# Designing a minibinder for a Photobacterium DUF4911 protein

The target is a DUF4911 domain-containing protein from Photobacterium.

Target sequence: MIFSFEILIYDEKKRTADSIAISIICDVGRTGVVVKEKEDGMYASVAIEGESFIKSAFDIIDDINTVDGLTCVMVNSLDDN

Starting binder: MSEEEYRELERRMRRLAERLGVPASEFPDPKSLLEAFGRAVREVLERMNVSEERRRRMLRFVEELKRAVQ

Structure prediction before any mutation:
């Protein structure tokens, strides 16, 4: 099953959206990650194959949190894209 | 949910809580931990000036966690 997430990211290194996307793709090994700076924060969008919403959410939370200087603050479902 | 799946979910939840500044060891009960976690998430979202609408949607994850640990 494919779950689409929007992820609110805090970056203590204050990187650009493109730099954050590159770091996630390269360090975590996920493809299809899009990062955009919006008026109320830095957001990543990703589609993940998984068994459940909760497990898939934790998989991406854990991956984001491994990138030096990044913190995944929260995730949101994009089911109604 | 199997017992192994529940233990892994709890472990990941406690790790996430610690990252957000919640001293997970002070909340051995999963329900009390989730309440503290929800407060911490709300505080972080407010500090970052996340819109109220987006804050509501992002707290859905906390609600799903509460359902999963029953």
């Amino acid at each position: 099953m494919i779950f689409s997430f929007e992820i609110l990211i805090y970056d203590e290194k204050k990187r650009t959206a493109d730099s954050i996307a590159i770091s996630i793709i390269c360090d975590v090994g996920r493809t299809g990650v899009v990062v955009k700076e919006k008026e109320d924060g830095m957001y990543a969008s990703v589609a993940i194959e998984g068994e459940s919403f909760i497990k898939s959410a934790f998989d991406i939370i854990d991956d984001i949190n491994t990138v030096d200087g990044l913190t995944c603050v929260m995730v949101n479902s994009l089911d109604d894209n | 949910m199997s017992e192994e799946e529940y233990r892994e979910l709890e472990r990941r939840m406690r790790r996430l809580a610690e990252r957000l500044g919640v001293p997970a060891s002070e909340f051995p009960d999963p329900k009390s931990l989730l309440e503290a976690f929800g407060r911490a998430v709300r505080e972080v979202l407010e500090r970052m000036n996340v819109s109220e609408e987006r804050r509501r949607r992002m707290l859905r994850f906390v609600e799903e966690l509460k359902r999963a640990v029953q």

All structures and changes in binding described here come from computation, not experiment.

## Helix 2 and the target's strands

Binder V44, in helix 2, only grazes V73 on a target strand. What does V44M do?

The calculation favors it, and the variant becomes the parent sequence for the next round. M44 rests against target V73, probably because its longer nonpolar chain spans a gap, although binder R19 loses its hydrogen bond to target N65.

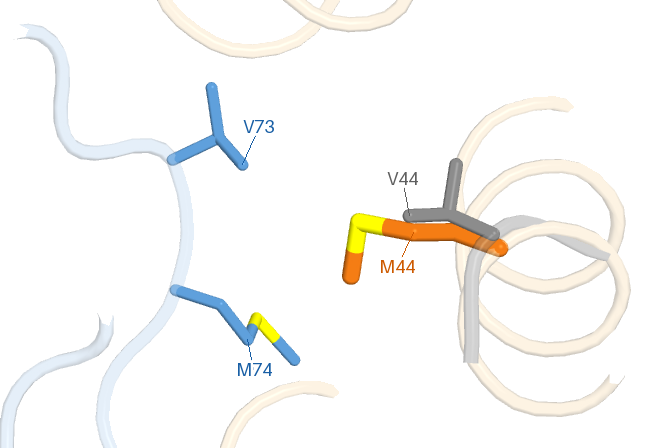
V44M near target V73 and M74, with the old binder overlaid on the new pose (old side chain gray, new orange, target residues blue). Each close-up shows one of several predicted models, with close polar atoms joined by dashes; the text follows the consensus of the predictions, so the two can differ.

## Helices 1 and 3

Binder R12, in helix 1, lies against target F58, hydrogen-bonds to its backbone and forms salt bridges with D59 and D62. Binder F61, in helix 3, nestles among target F53, I54, A57, I61, M74 and V75. How does R12F+F61Y fare?

It is strongly disfavored, and no reliable binding arrangement emerges. Lost salt bridges and a hydroxyl in a nonpolar pocket could both contribute.

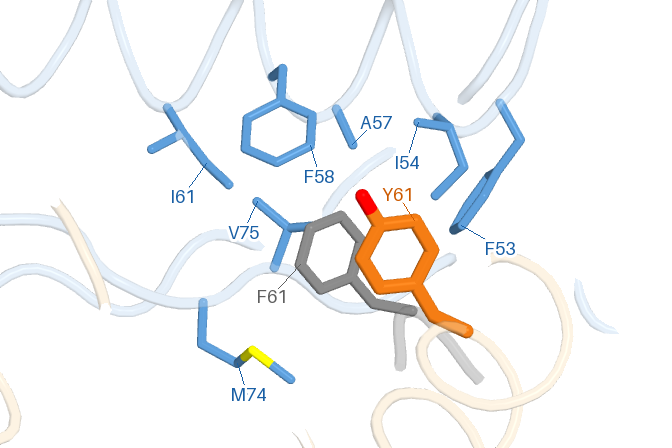
F61Y overlaid on the earlier pose, with target F53, I54, A57, F58, I61, M74 and V75.

Binder R19, in helix 1, leans on target N65, while R56 in binder helix 3 has no lasting contact. What comes of R19L+R56K?

The calculation is essentially indifferent, so the parent sequence stays. L19 brushes target N65, C72 and V73, and K56 remains unengaged, suggesting that neither arginine is essential.

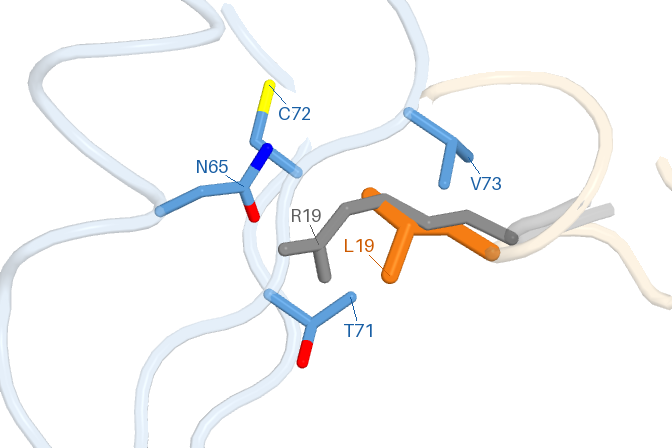
R19L beside target N65, T71, C72 and V73.

Binder F61 occupies the nonpolar pocket between the target's helix and strand. What happens with F61Y alone?

This replacement is disfavored. Y61 keeps target F53, M74 and V75 but loses I54, A57 and I61, while binder R19 regains its hydrogen bond to target N65. The pocket probably accommodates a hydroxyl poorly. Since R12F+F61Y fares worse still, R12F appears to carry its own cost.

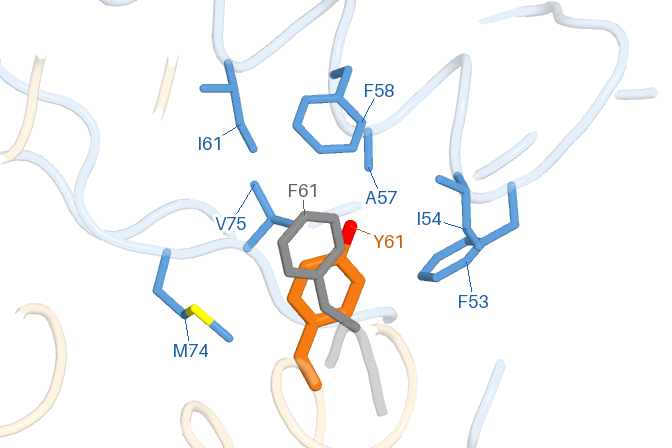
F61Y among target F53, I54, A57, F58, I61, M74 and V75.

Binder R54, in helix 3, forms salt bridges with target E6 and D40 and lies against Y43, near the like-charged K38. How does the calculation treat R54S?

It disfavors the change. S54 hydrogen-bonds to target Y43, as binder R19 does to target N65, but the salt bridges disappear. Attraction to the acids seems to outweigh repulsion from target K38.

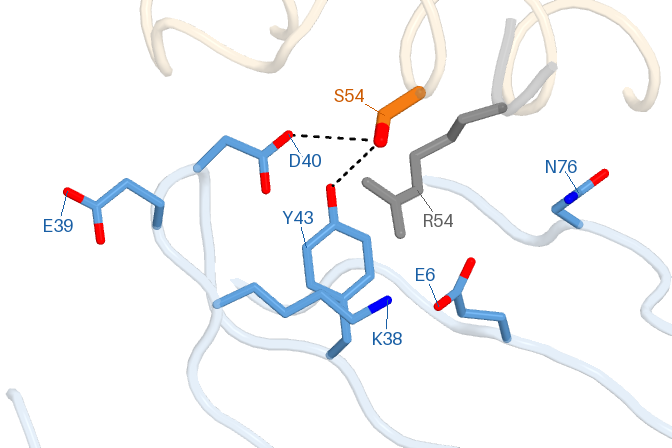
R54S with target E6, K38, E39, D40, Y43 and N76.

In binder helix 1, M13 skims target F58 and R19 rests on target N65. What is the effect of M13I+R19K?

The pair is favored and enters the parent sequence. I13 sits against target F58, and K19 contacts target T71 as well as N65. A closer fit at either site could explain the gain.

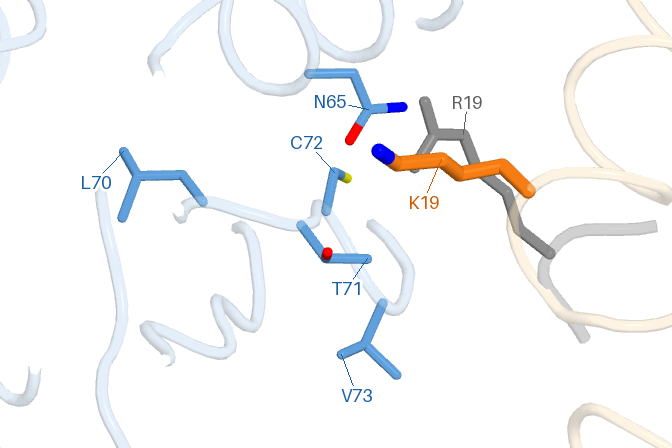
R19K beside target N65, L70, T71, C72 and V73.

## The nonpolar face and its charged borders

Binder M48, in helix 2, contacts target L8 and V73, and L65, in binder helix 3, meets target I54 and F58. What follows from M48K+L65H?

The calculation strongly disfavors it and cannot place the binder with confidence. Both replacements bring polar groups to nonpolar surfaces, where shedding water is likely to be costly.

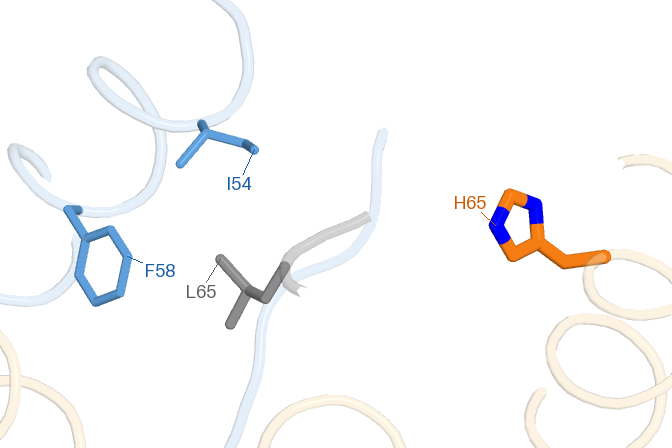
L65H overlaid on the earlier pose, with target I54 and F58.

Binder R12 engages target F58, D59 and D62, while R60 in binder helix 3 forms a salt bridge with target D80. How does R12T+R60E compare?

It is heavily disfavored, leaving the bound arrangement uncertain. Threonine lacks arginine's reach and charge, and glutamate may repel target D80, but this round cannot separate the effects.

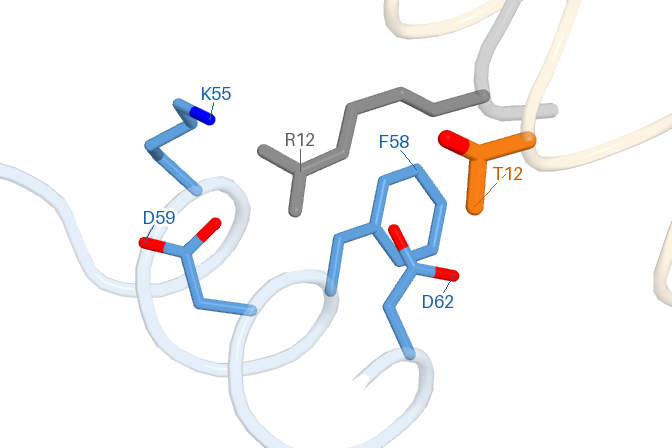
R12T near target K55, F58, D59 and D62.

Binder loop residue V50 lightly touches target L8, D40 and Y43, and binder F61 fills the pocket beside target F58 and M74. What about V50N+F61V?

This pair is strongly disfavored, with no dependable model of the complex. Valine is probably too small for the pocket, though the polar asparagine may also matter.

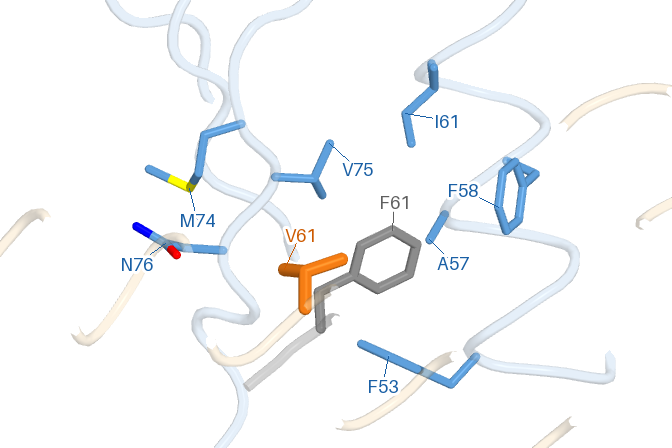
F61V among target F53, A57, F58, I61, M74, V75 and N76.

Binder L20, in helix 1, lies against target V73. What does L20N do?

The calculation disfavors it. N20 only skims target T71, C72 and V73. Binder K19 gains a hydrogen bond to the target's L70 backbone, and binder V62 reaches target M74, but these apparently fail to offset the weakened nonpolar contact.

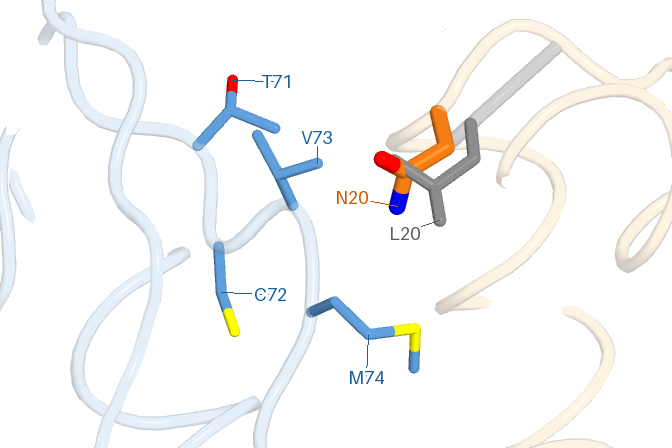
L20N beside target T71, C72, V73 and M74.

## Around target V73, M74 and N76

In binder helix 3, R54 pairs with target E6 and D40 and touches Y43, while R57 rests on target N76. How does R54K+R57Q fare?

Favored by the calculation, both replacements are carried forward. K54 keeps the salt bridge to target E6, still near K38, and Q57 hydrogen-bonds to target N76. Target D40 loses its salt bridge and its hydrogen bond to the binder's S51 backbone. The new bond may compensate, but the contacts do not clearly explain the gain.

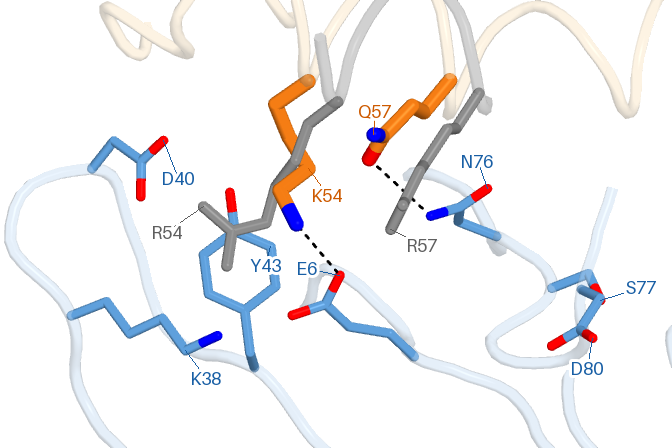
R54K+R57Q with target E6, K38, D40, Y43, N76, S77 and D80.

Binder M44 covers target V73, and binder Q57 hydrogen-bonds to target N76. What results from M44G+Q57L?

The variant is strongly disfavored and has no trustworthy placement. Glycine removes the side chain and may loosen helix 2, while leucine's side chain cannot form the hydrogen bond.

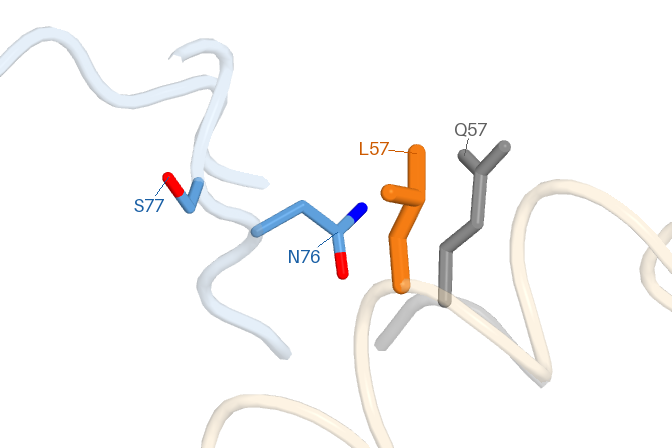
Q57L beside target N76 and S77.

Binder F37, in helix 2, contacts target M74, whereas the binder's terminal Q70 has no stable partner. What is the effect of F37L+Q70S?

The calculation favors the pair, which joins the parent sequence. Neither new residue steadily touches the target. Binder M58 gains contact with target E6, and binder V62 with target M74, while binder L16 and M48 lose target I61 and V73, respectively. The helices may settle differently, but the cause is unclear.

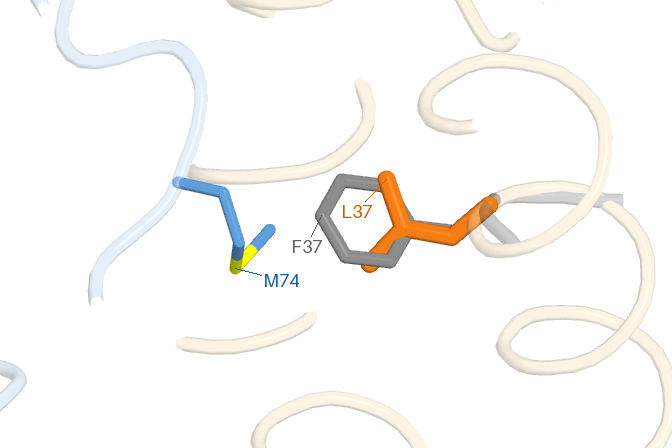
F37L near target M74.

## The target's helix and the neighboring strands

Binder R12 still lies along target F58, bonding to its backbone and pairing with D59 and D62. What happens with R12Y?

On its own, this replacement is strongly disfavored, and the binder's position becomes uncertain. Together with the phenylalanine and threonine variants, it suggests that this acidic patch calls for a long, positively charged side chain.

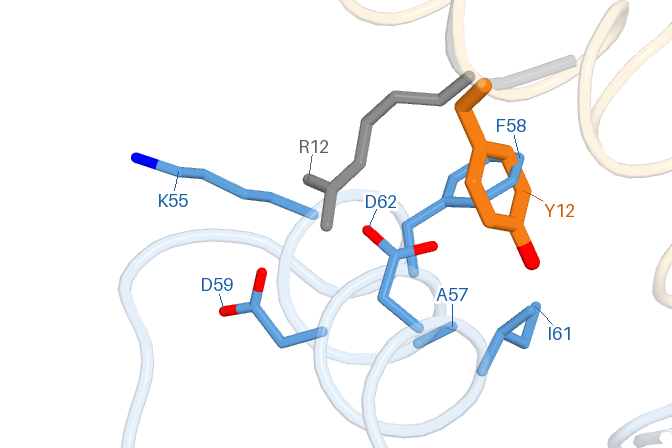
R12Y overlaid on the earlier pose, with target K55, A57, F58, D59, I61 and D62.

In binder helix 3, M58 spans target E6, Y43, M74, V75 and N76, and L65 meets target I54 and F58. How does M58H+L65K turn out?

The calculation heavily disfavors it and yields no convincing complex. A rigid, polar histidine may fit poorly where methionine can bend, and lysine would bring charge to a nonpolar patch.

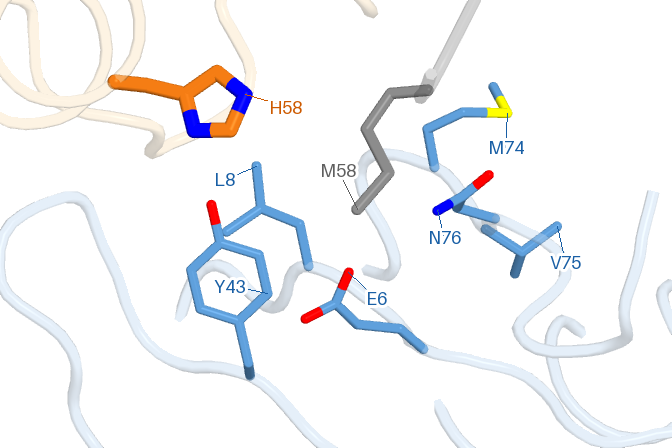
M58H overlaid on the earlier pose, with target E6, L8, Y43, M74, V75 and N76.

Binder L20 now only brushes target T71, C72 and V73, while binder F61 contacts target F53, A57, F58, I61, M74 and V75. What does L20F+F61L do?

It is strongly disfavored. Binder F20, L45 and M48 settle against target V73, and binder E64 against target I54, but L61 merely grazes target F53, A57 and I61. An underfilled pocket is the likelier cause, although neither replacement is tested alone.

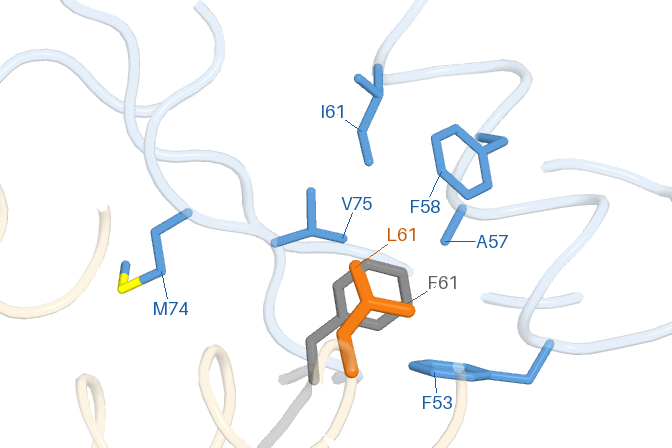
F61L among target F53, A57, F58, I61, M74 and V75.

Binder V50 rests on target D40, and binder K54 pairs with target E6. What comes of V50I+K54R?

The calculation shows no clear preference, and the parent sequence is kept. I50 adds contact with target L8, R54 recovers target D40 and Y43, and binder M58 loses target E6. Either positive residue seems acceptable at binder position 54.

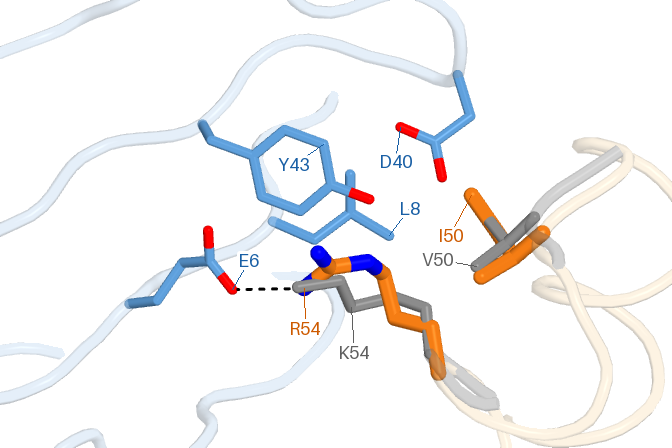
V50I+K54R with target E6, L8, D40 and Y43.

Binder I13 sits against target F58, and V62, in binder helix 3, against target M74. How does I13Q+V62R fare?

This combination is strongly disfavored. Q13 hardly reaches target F58, and R62 finds no steady partner. Binder V41 loses target M74, and binder M58 loses target E6 and V75. Helix 1 gains contacts with target K55, D59 and N65, but these apparently cannot replace the nonpolar packing.

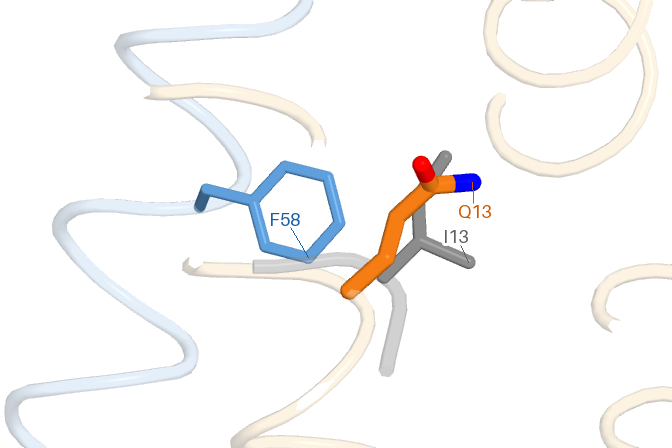
I13Q beside target F58.

Binder K19 contacts target N65 and T71, and binder M48 lies on target L8. What is the result of K19L+M48Q?

The calculation disfavors it by a wide margin. Binder L19 and L20 rest on target V73, Q48 only brushes target L8 and D40, and binder R15 loses its salt bridge to target D62. Leucine at position 19 is tolerated in R19L+R56K, which points toward M48Q, though the parent sequence differs.

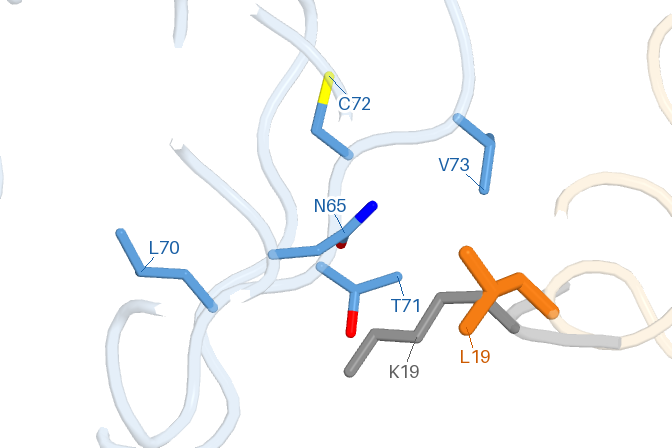
K19L near target N65, L70, T71, C72 and V73.

## The whole interface

The best design carries M13I+R19K+F37L+V44M+R54K+R57Q+Q70S. The calculation strongly favors it over the starting binder and models its interface with confidence.

Final binder: MSEEEYRELERRIRRLAEKLGVPASEFPDPKSLLEALGRAVREMLERMNVSEEKRRQMLRFVEELKRAVS

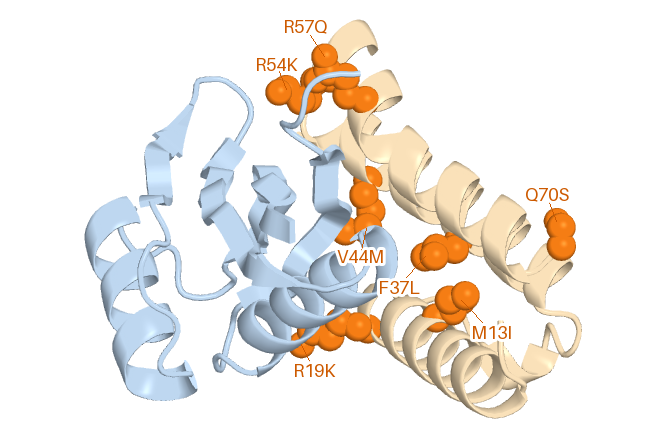
The final complex, with the target pale blue, the binder pale orange and side chains that differ from the start as orange spheres.

The predictions favor a nonpolar center built around binder F61, whose ring fills the pocket between the target's helix and strand. Around it, they favor nonpolar side chains: binder I13 and L65 on target F58, binder M44 and L20 near target V73, binder M58 and V62 on target M74, and binder M48 on target L8. Much of this evidence comes from paired replacements, so individual contributions remain uncertain.

At the edges, the predictions favor arginine at binder position 12, facing target D59 and D62, and lysine or arginine at binder position 54, facing target E6. They argue against removing those charges, putting polar or charged groups on the nonpolar face, and shrinking binder F61 or giving it a hydroxyl.